# Point mutants of a nanobody against a rhodanese domain-containing protein

The target is a bacterial rhodanese domain-containing protein.

Target sequence: MIKTAGELIAEAQTQINCVDLVSAKTLYENAENPVIIDVREAKNAEKSKLKDSINISRGLIEMKIAKHCPDSETLILTHCGGGGRASLAALTLQKMGYTNVHAITATFDDIKNAFG

Starting nanobody, numbered sequentially along the chain: QVQLVESGGGLVQPGGSLRLSCAASGFTLSDYLMIWVRQAPGKGPEWIAYILKITSRIRDDSTKGRFTISRDNAKNTLYLQMTSLKPEDTALYYCARVDGSKEPYDYRGPGTQVTVSS

Computed backbone of the complex, before any changes:
Amino acid sequence: MIKTAGELIAEAQTQINCVDLVSAKTLYENAENPVIIDVREAKNAEKSKLKDSINISRGLIEMKIAKHCPDSETLILTHCGGGGRASLAALTLQKMGYTNVHAITATFDDIKNAFG
Amino acid sequence: QVQLVESGGGLVQPGGSLRLSCAASGFTLSDYLMIWVRQAPGKGPEWIAYILKITSRIRDDSTKGRFTISRDNAKNTLYLQMTSLKPEDTALYYCARVDGSKEPYDYRGPGTQVTVSS
Repeated sequence: MIKTAGELIAEAQTQINCVDLVSAKTLYENAENPVIIDVREAKNAEKSKLKDSINISRGLIEMKIAKHCPDSETLILTHCGGGGRASLAALTLQKMGYTNVHAITATFDDIKNAFG
Repeated sequence: QVQLVESGGGLVQPGGSLRLSCAASGFTLSDYLMIWVRQAPGKGPEWIAYILKITSRIRDDSTKGRFTISRDNAKNTLYLQMTSLKPEDTALYYCARVDGSKEPYDYRGPGTQVTVSS
């Protein structure tokens, strides 16, 4: 039986920390060196991105994350367009040994409005 | 209705230990970012620890080796275990739920007083 994308995302979300905008902003503002990872494709980030976010497409997260986040305890907030890819990336980062990972499940438009 | 009630505070000598409890009703603790905050006399509130579904952190380096946050989901209760207490830890301690409201700490308890002195 082949799982749907929605089923896979829902399963991932039971194993990770999902955060809404208020929780994400609160964590970000109270962390010493927080990192926001935009896991959308580069063309979307070129059009519009959060000022201090780092764009790494979800398909490349495993290969590129260590350059940006060498410390396993760094606060990492993942986001995408609607939360699905962000959730899958968060699970992968936890499997890699990152211990402070949170997926923002809001839409990019809402995240952009809240973070600036 | 959402309610948080802290307990376990008191007077303790330097070097002592206390376990604070935060009993929650009206919601499931593990669904939210929960925090412990302390407020010492003449100071603003200080966020000291947080816990989510699967991750917990002590935020302040000065308390990191001495305090532990935990949760008992069956009792819907949040804990702060404090050891090696110092006079500087004297404060009102309260738990709070962070959610989608506009105000940080909209859902908080009345707090429990911790006093560390000889």

All structures and outcomes below are computed with a structural model, so they are plausible but have not been checked by measurement.

## T to V at position 55

Changing T to V at position 55 in CDR2 is predicted to impair binding relative to the starting design, which serves as the reference until a mutant scores above it. Binder T55 hydrogen bonds to target N17. Valine is similar in size but has no hydroxyl, and the mutant cannot be placed reliably on the target, which suggests that the polar group matters.

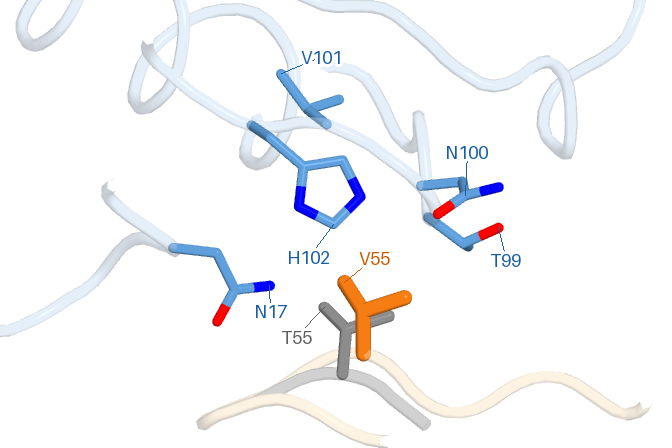
T to V at position 55, with the old side chain in gray, the new one in orange, and target N17, T99, N100, V101 and H102 in blue. These views use one predicted model apiece and draw its polar contacts as dashes; the text follows the consensus of the predictions, so the two can differ.

## Y to F at position 50

The mutant with Y to F at position 50 in CDR2 scores below the reference. Binder Y50 lies against target L27 and hydrogen bonds to target N100. Phenylalanine keeps the ring but cannot make that bond. This may explain the decline in this background, although the modelled complex is too uncertain to confirm it.

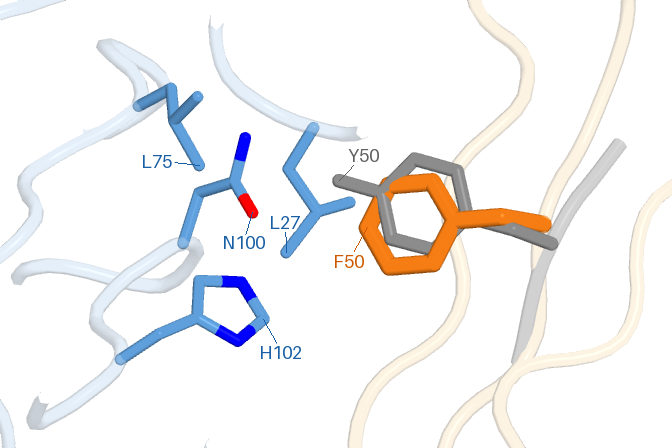
Y to F at position 50, with target L27, L75, N100 and H102.

## D to A at position 106

D to A at position 106 in CDR3 is predicted to be advantageous. Neither side chain has a persistent contact with the target, although binder I54 gains packing against target N17. The local contacts do not explain the improvement, which may be an indirect effect of loop shape or charge. This mutant becomes the reference.

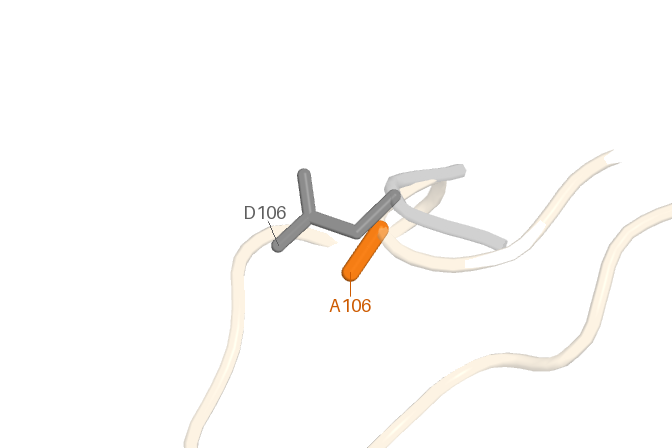
D to A at position 106, with no target residue near enough to be drawn.

## L to R at position 33

L to R at position 33 in CDR1 is predicted to be severely damaging. Binder L33 rests against S23 and L27 on a target helix, whereas the mutant has no dependable binding geometry. A long, charged side chain is probably a poor match for a site built around contact between two leucines.

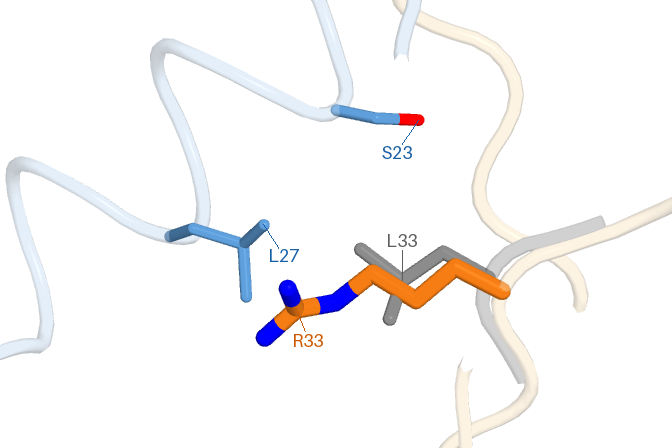
L to R at position 33, with the mutant laid onto the reference pose beside target S23 and L27.

## K to I at position 102

With K to I at position 102 in CDR3, the design scores below the reference. Binder K102 makes no lasting contact with the target, and the placement of the mutant is uncertain. No lost contact of the lysine accounts for the result, though an exposed loop position may suit a charged residue better than a hydrophobic one.

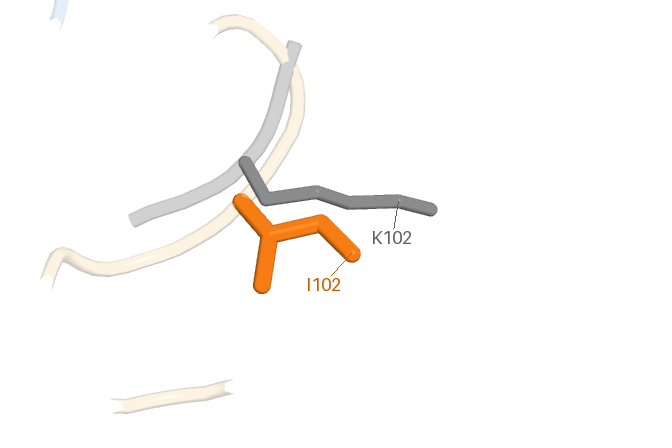
K to I at position 102, with no target residue within drawing range.

## R to T at position 57

R to T at position 57 in CDR2 is predicted to impair binding strongly. In the reference, binder R57 forms a salt bridge with target E73 and lies against target N100. The mutant yields no reliable complex, plausibly because threonine has neither the charge nor the reach to engage these target loops.

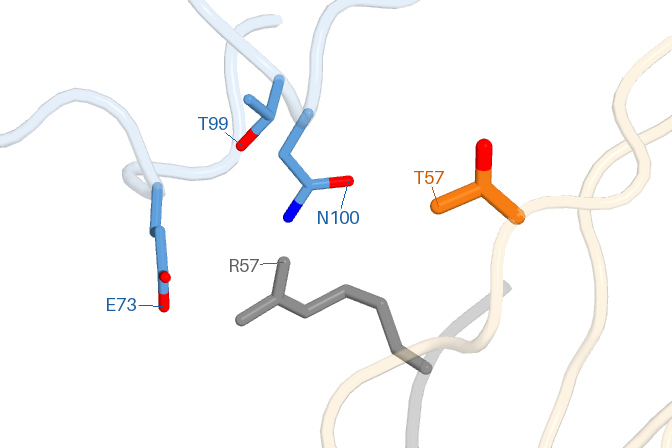
R to T at position 57, with the mutant superposed on the reference pose near target E73, T99 and N100.

## G to K at position 100

The mutation G to K at position 100 in CDR3 is predicted to be damaging. Binder G100 only grazes target D20 and V22, and the lysine mutant cannot be positioned with confidence. A positive charge near an aspartate might seem helpful, but the loop may depend on the small size or backbone freedom of glycine.

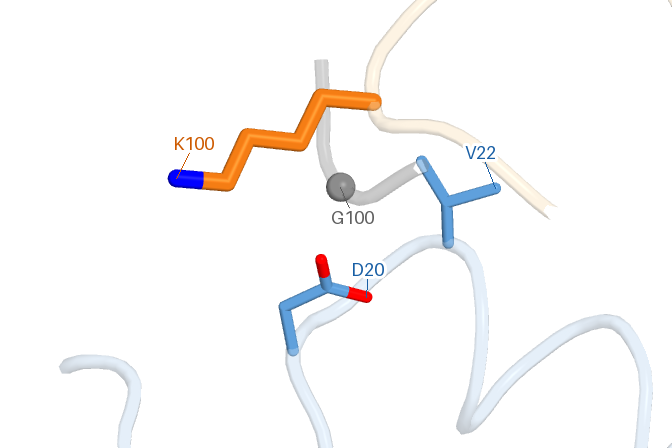
G to K at position 100, with target D20 and V22.

## R to H at position 57

Changing R to H at position 57 gives a mutant that scores below the reference. Its arrangement on the target is unresolved, so no substitute is evident for the arginine's contacts with target E73 and N100. Histidine is shorter than arginine and mostly uncharged at neutral pH. Together with the threonine mutant, it points to a preference for a long, positive side chain.

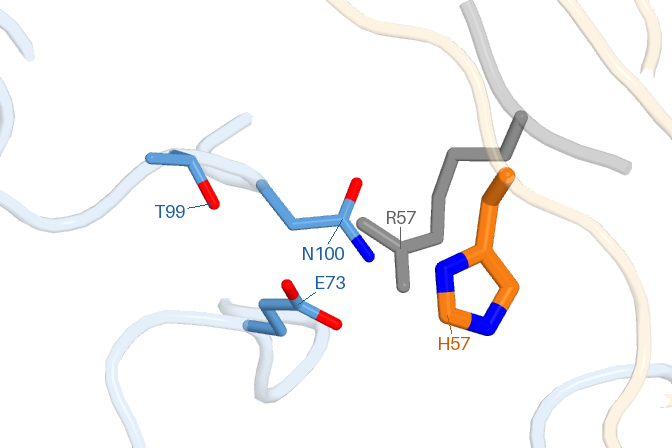
R to H at position 57, with target E73, T99 and N100.

## L to Y at position 52

L to Y at position 52 in CDR2 scores far below the reference. Binder L52 sits against N17 and V19 on a target strand, while the tyrosine mutant has no well-defined pose. The larger, rigid ring probably does not fit where CDR2 approaches this strand.

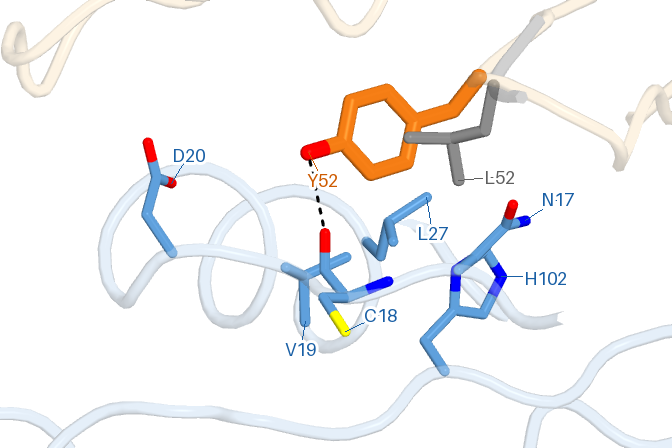
L to Y at position 52, with target N17, C18, V19, D20, L27 and H102.

## D to G at position 99

D to G at position 99 in CDR3 is predicted to improve binding greatly. Binder D99 makes only marginal contact with target D20 and V22, and glycine brushes the same residues along with target S23. The clearer changes are elsewhere. The backbone of binder V98 gains a hydrogen bond to target S23, and binder T55 gains one to the backbone of target T99, while binder L52 loses its packing against target V19.

Removing the aspartate may relieve repulsion from target D20, and glycine may also let CDR3 settle against the helix. This mutant, which retains A106, becomes the reference.

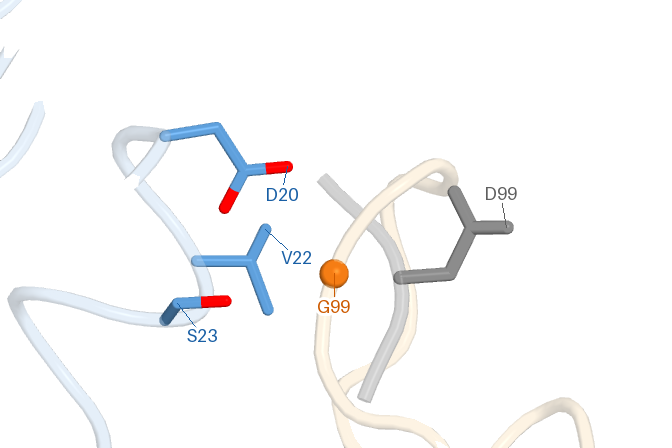
D to G at position 99, with target D20, V22 and S23.

## T to A at position 55

T to A at position 55 is predicted to be highly damaging. In the reference, binder T55 hydrogen bonds to target N17 through both side chain and backbone, bonds to the backbone of target T99, and lies against target N100. Alanine keeps only faint contact with target N17 and T99. Valine and alanine both lack the hydroxyl, which supports the inference that it helps tie CDR2 to the target.

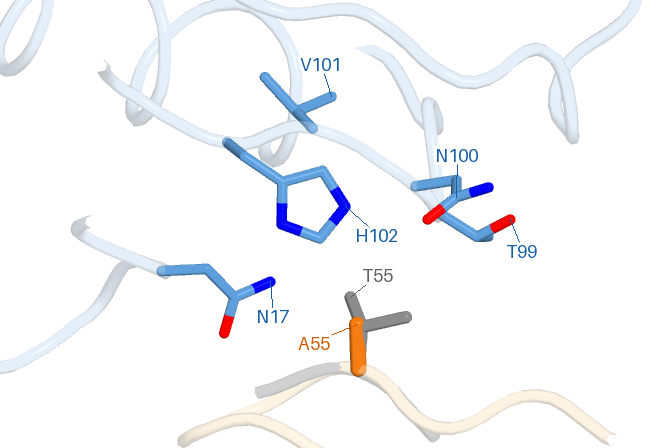
T to A at position 55, with target N17, T99, N100, V101 and H102.

## Y to F at position 50, with G99 and A106

On the current reference, Y to F at position 50 is predicted to be tolerated, with essentially no change in standing. Binder F50 loses the hydrogen bond to target N100 but still rests on target L27, and both it and binder T55 now pack against target H102. The added packing may offset the lost bond. The same mutation scores below the starting design when made there, so the value of the hydroxyl appears to depend on the background. The reference keeps Y50.

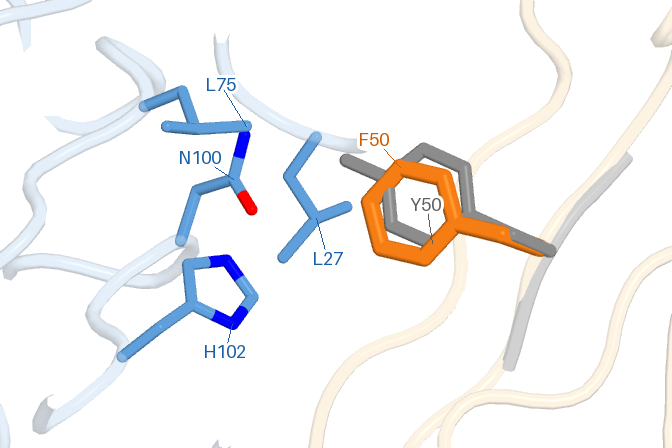
Y to F at position 50, beside target L27, L75, N100 and H102.

## I to V at position 54

The mutant with I to V at position 54 in CDR2 scores above the reference. Binder I54 packs against target Q15, I16 and N17. Valine, one carbon smaller, packs only against I16 but preserves the backbone hydrogen bond to N17. Binder T55 gains contact with target H102 and loses its own backbone bond to target N17. Binder R57 gives up a hydrogen bond to target T99 and its packing against target N100.

These changes, mostly losses, do not readily explain the gain, although a smaller branched side chain may seat the loop more comfortably. V54 joins G99 and A106 in the reference.

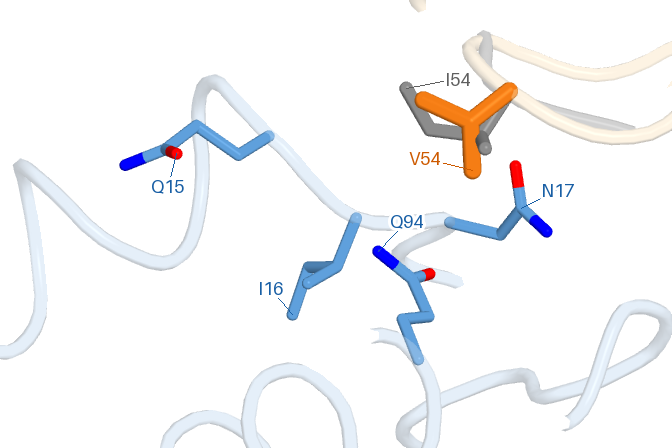
I to V at position 54, with target Q15, I16, N17 and Q94.

## V to Y at position 54

V to Y at position 54 is predicted to impair binding severely. Tyrosine keeps the valine's contacts with target I16 and N17, adds packing against target T14 and Q15, and hydrogen bonds to the T14 backbone. However, binder K53 loses its backbone bond to target N17, and binder R57 exchanges its salt bridge with target E73 for contacts with target T99 and N100. The bulky ring appears to win local contacts at the cost of the fit of the surrounding loop.

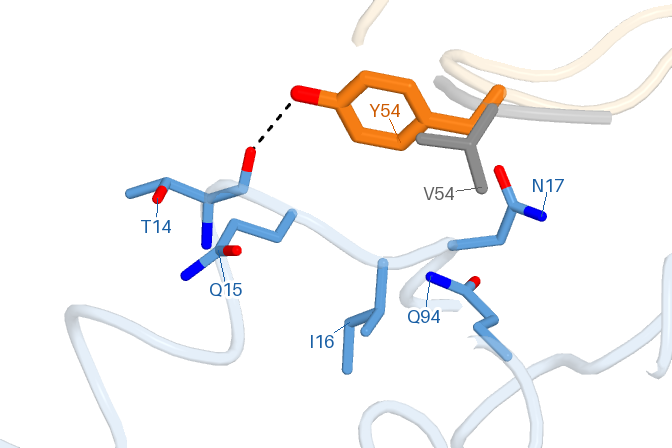
V to Y at position 54, with target T14, Q15, I16, N17 and Q94.

## Y to A at position 50

With Y to A at position 50, the design scores far below the reference. Alanine retains neither the packing against target L27 nor the hydrogen bond to target N100. The losses spread along CDR2: binder T55 no longer engages the backbone of target T99 or packs against target H102, and binder R57 loses its salt bridge with target E73. Since phenylalanine is tolerated in a similar background, the aromatic ring is probably the more important part of the tyrosine.

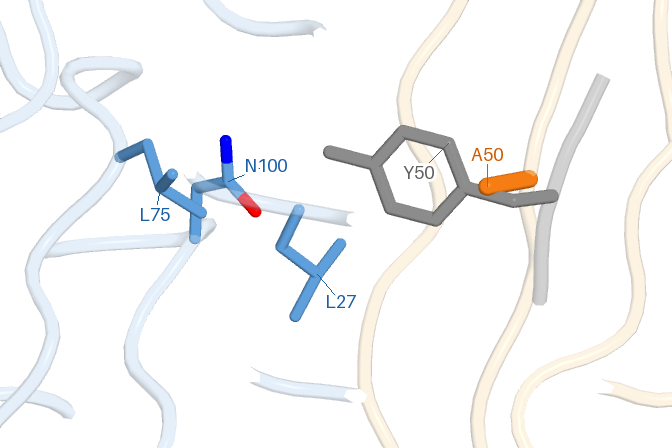
Y to A at position 50, with target L27, L75 and N100.

## G to Y at position 99

G to Y at position 99 is predicted to be strongly damaging. Where glycine lightly touches target D20, V22 and S23, tyrosine grazes only V22, and the backbone bond from binder V98 to target S23 disappears. That bond is also missing with aspartate at binder position 99. Because tyrosine is uncharged, the advantage of glycine probably involves size or flexibility, beyond any relief of charge repulsion.

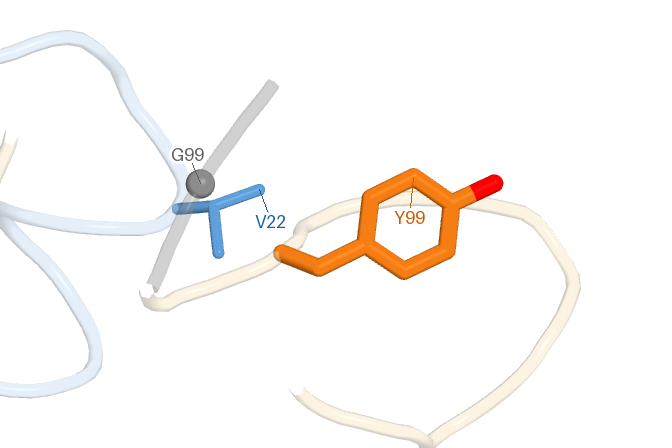
G to Y at position 99, with the reference binder laid onto the mutant pose beside target V22.

## K to N at position 53

K to N at position 53 in CDR2 scores below the reference. Binder K53 hydrogen bonds to the backbone of target Q13, lies along target T14, and bonds through its own backbone to target N17. Asparagine instead bonds to the backbones of target T14 and I16. Binder R57 regains packing against target N100, while binder T55 loses it against target H102. The shorter side chain may draw the loop into a less favorable alignment, and K53 is retained.

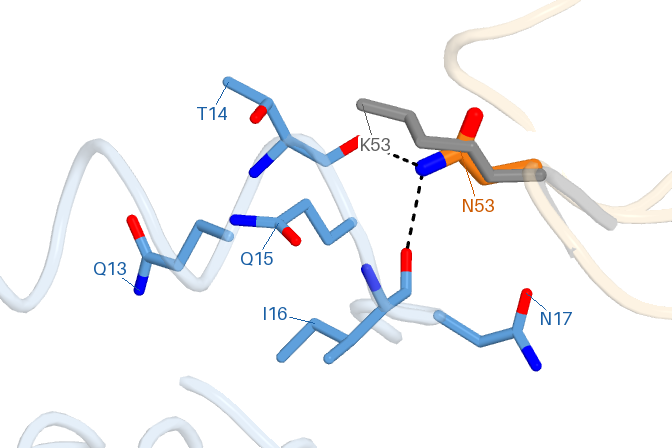
K to N at position 53, with target Q13, T14, Q15, I16 and N17.

## Final design and target preferences

The best design in the series combines I to V at position 54, D to G at position 99 and D to A at position 106. It scores far above the starting design, and its interface is predicted with confidence.

Final sequence: QVQLVESGGGLVQPGGSLRLSCAASGFTLSDYLMIWVRQAPGKGPEWIAYILKVTSRIRDDSTKGRFTISRDNAKNTLYLQMTSLKPEDTALYYCARVGGSKEPYAYRGPGTQVTVSS

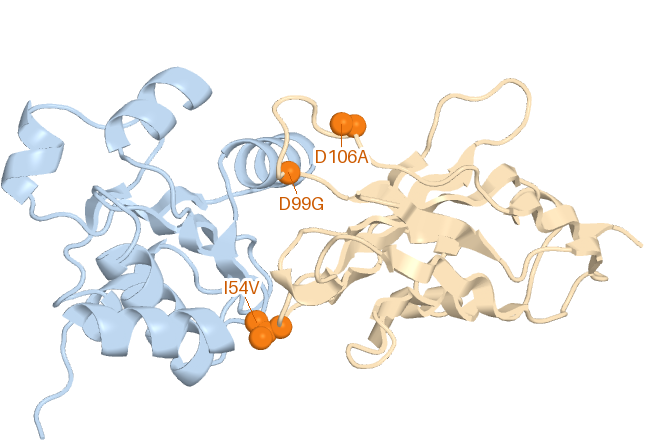
The whole final complex, with the target in pale blue, the binder in pale orange, and the side chains that differ from the start as orange spheres.

The predictions favor a largely hydrophobic surface against the target helix that runs from V22 to N30. Binder L33, W47, Y50, V98 and P104 provide it, while binder R59 hydrogen bonds to the backbone of target N30. Of these, only positions 33 and 50 are varied here. Leucine is much preferred to arginine at 33, and 50 calls for an aromatic ring, with tyrosine the safer choice across backgrounds.

Along the target strand around N17 and the neighboring loops, the predictions favor a closely fitted CDR2. This means leucine at binder position 52, lysine at 53, a compact valine at 54, the threonine hydroxyl at 55, and arginine at 57 to reach target E73. In CDR3, they favor glycine at binder positions 99 and 100, where the final model has backbone hydrogen bonds from binder V98 to target S23 and from binder G100 to target D20. Away from the interface, lysine is preferred to isoleucine at binder position 102 and alanine to aspartate at 106, for reasons the contacts leave open.

The binder changes that the predictions disfavor most are a bulky ring at 52, 54 or 99, a long charged residue at 33, and much shorter side chains at 50, 55 or 57. Extra contacts at one position are a poor guide when the rest of the loop loses its fit.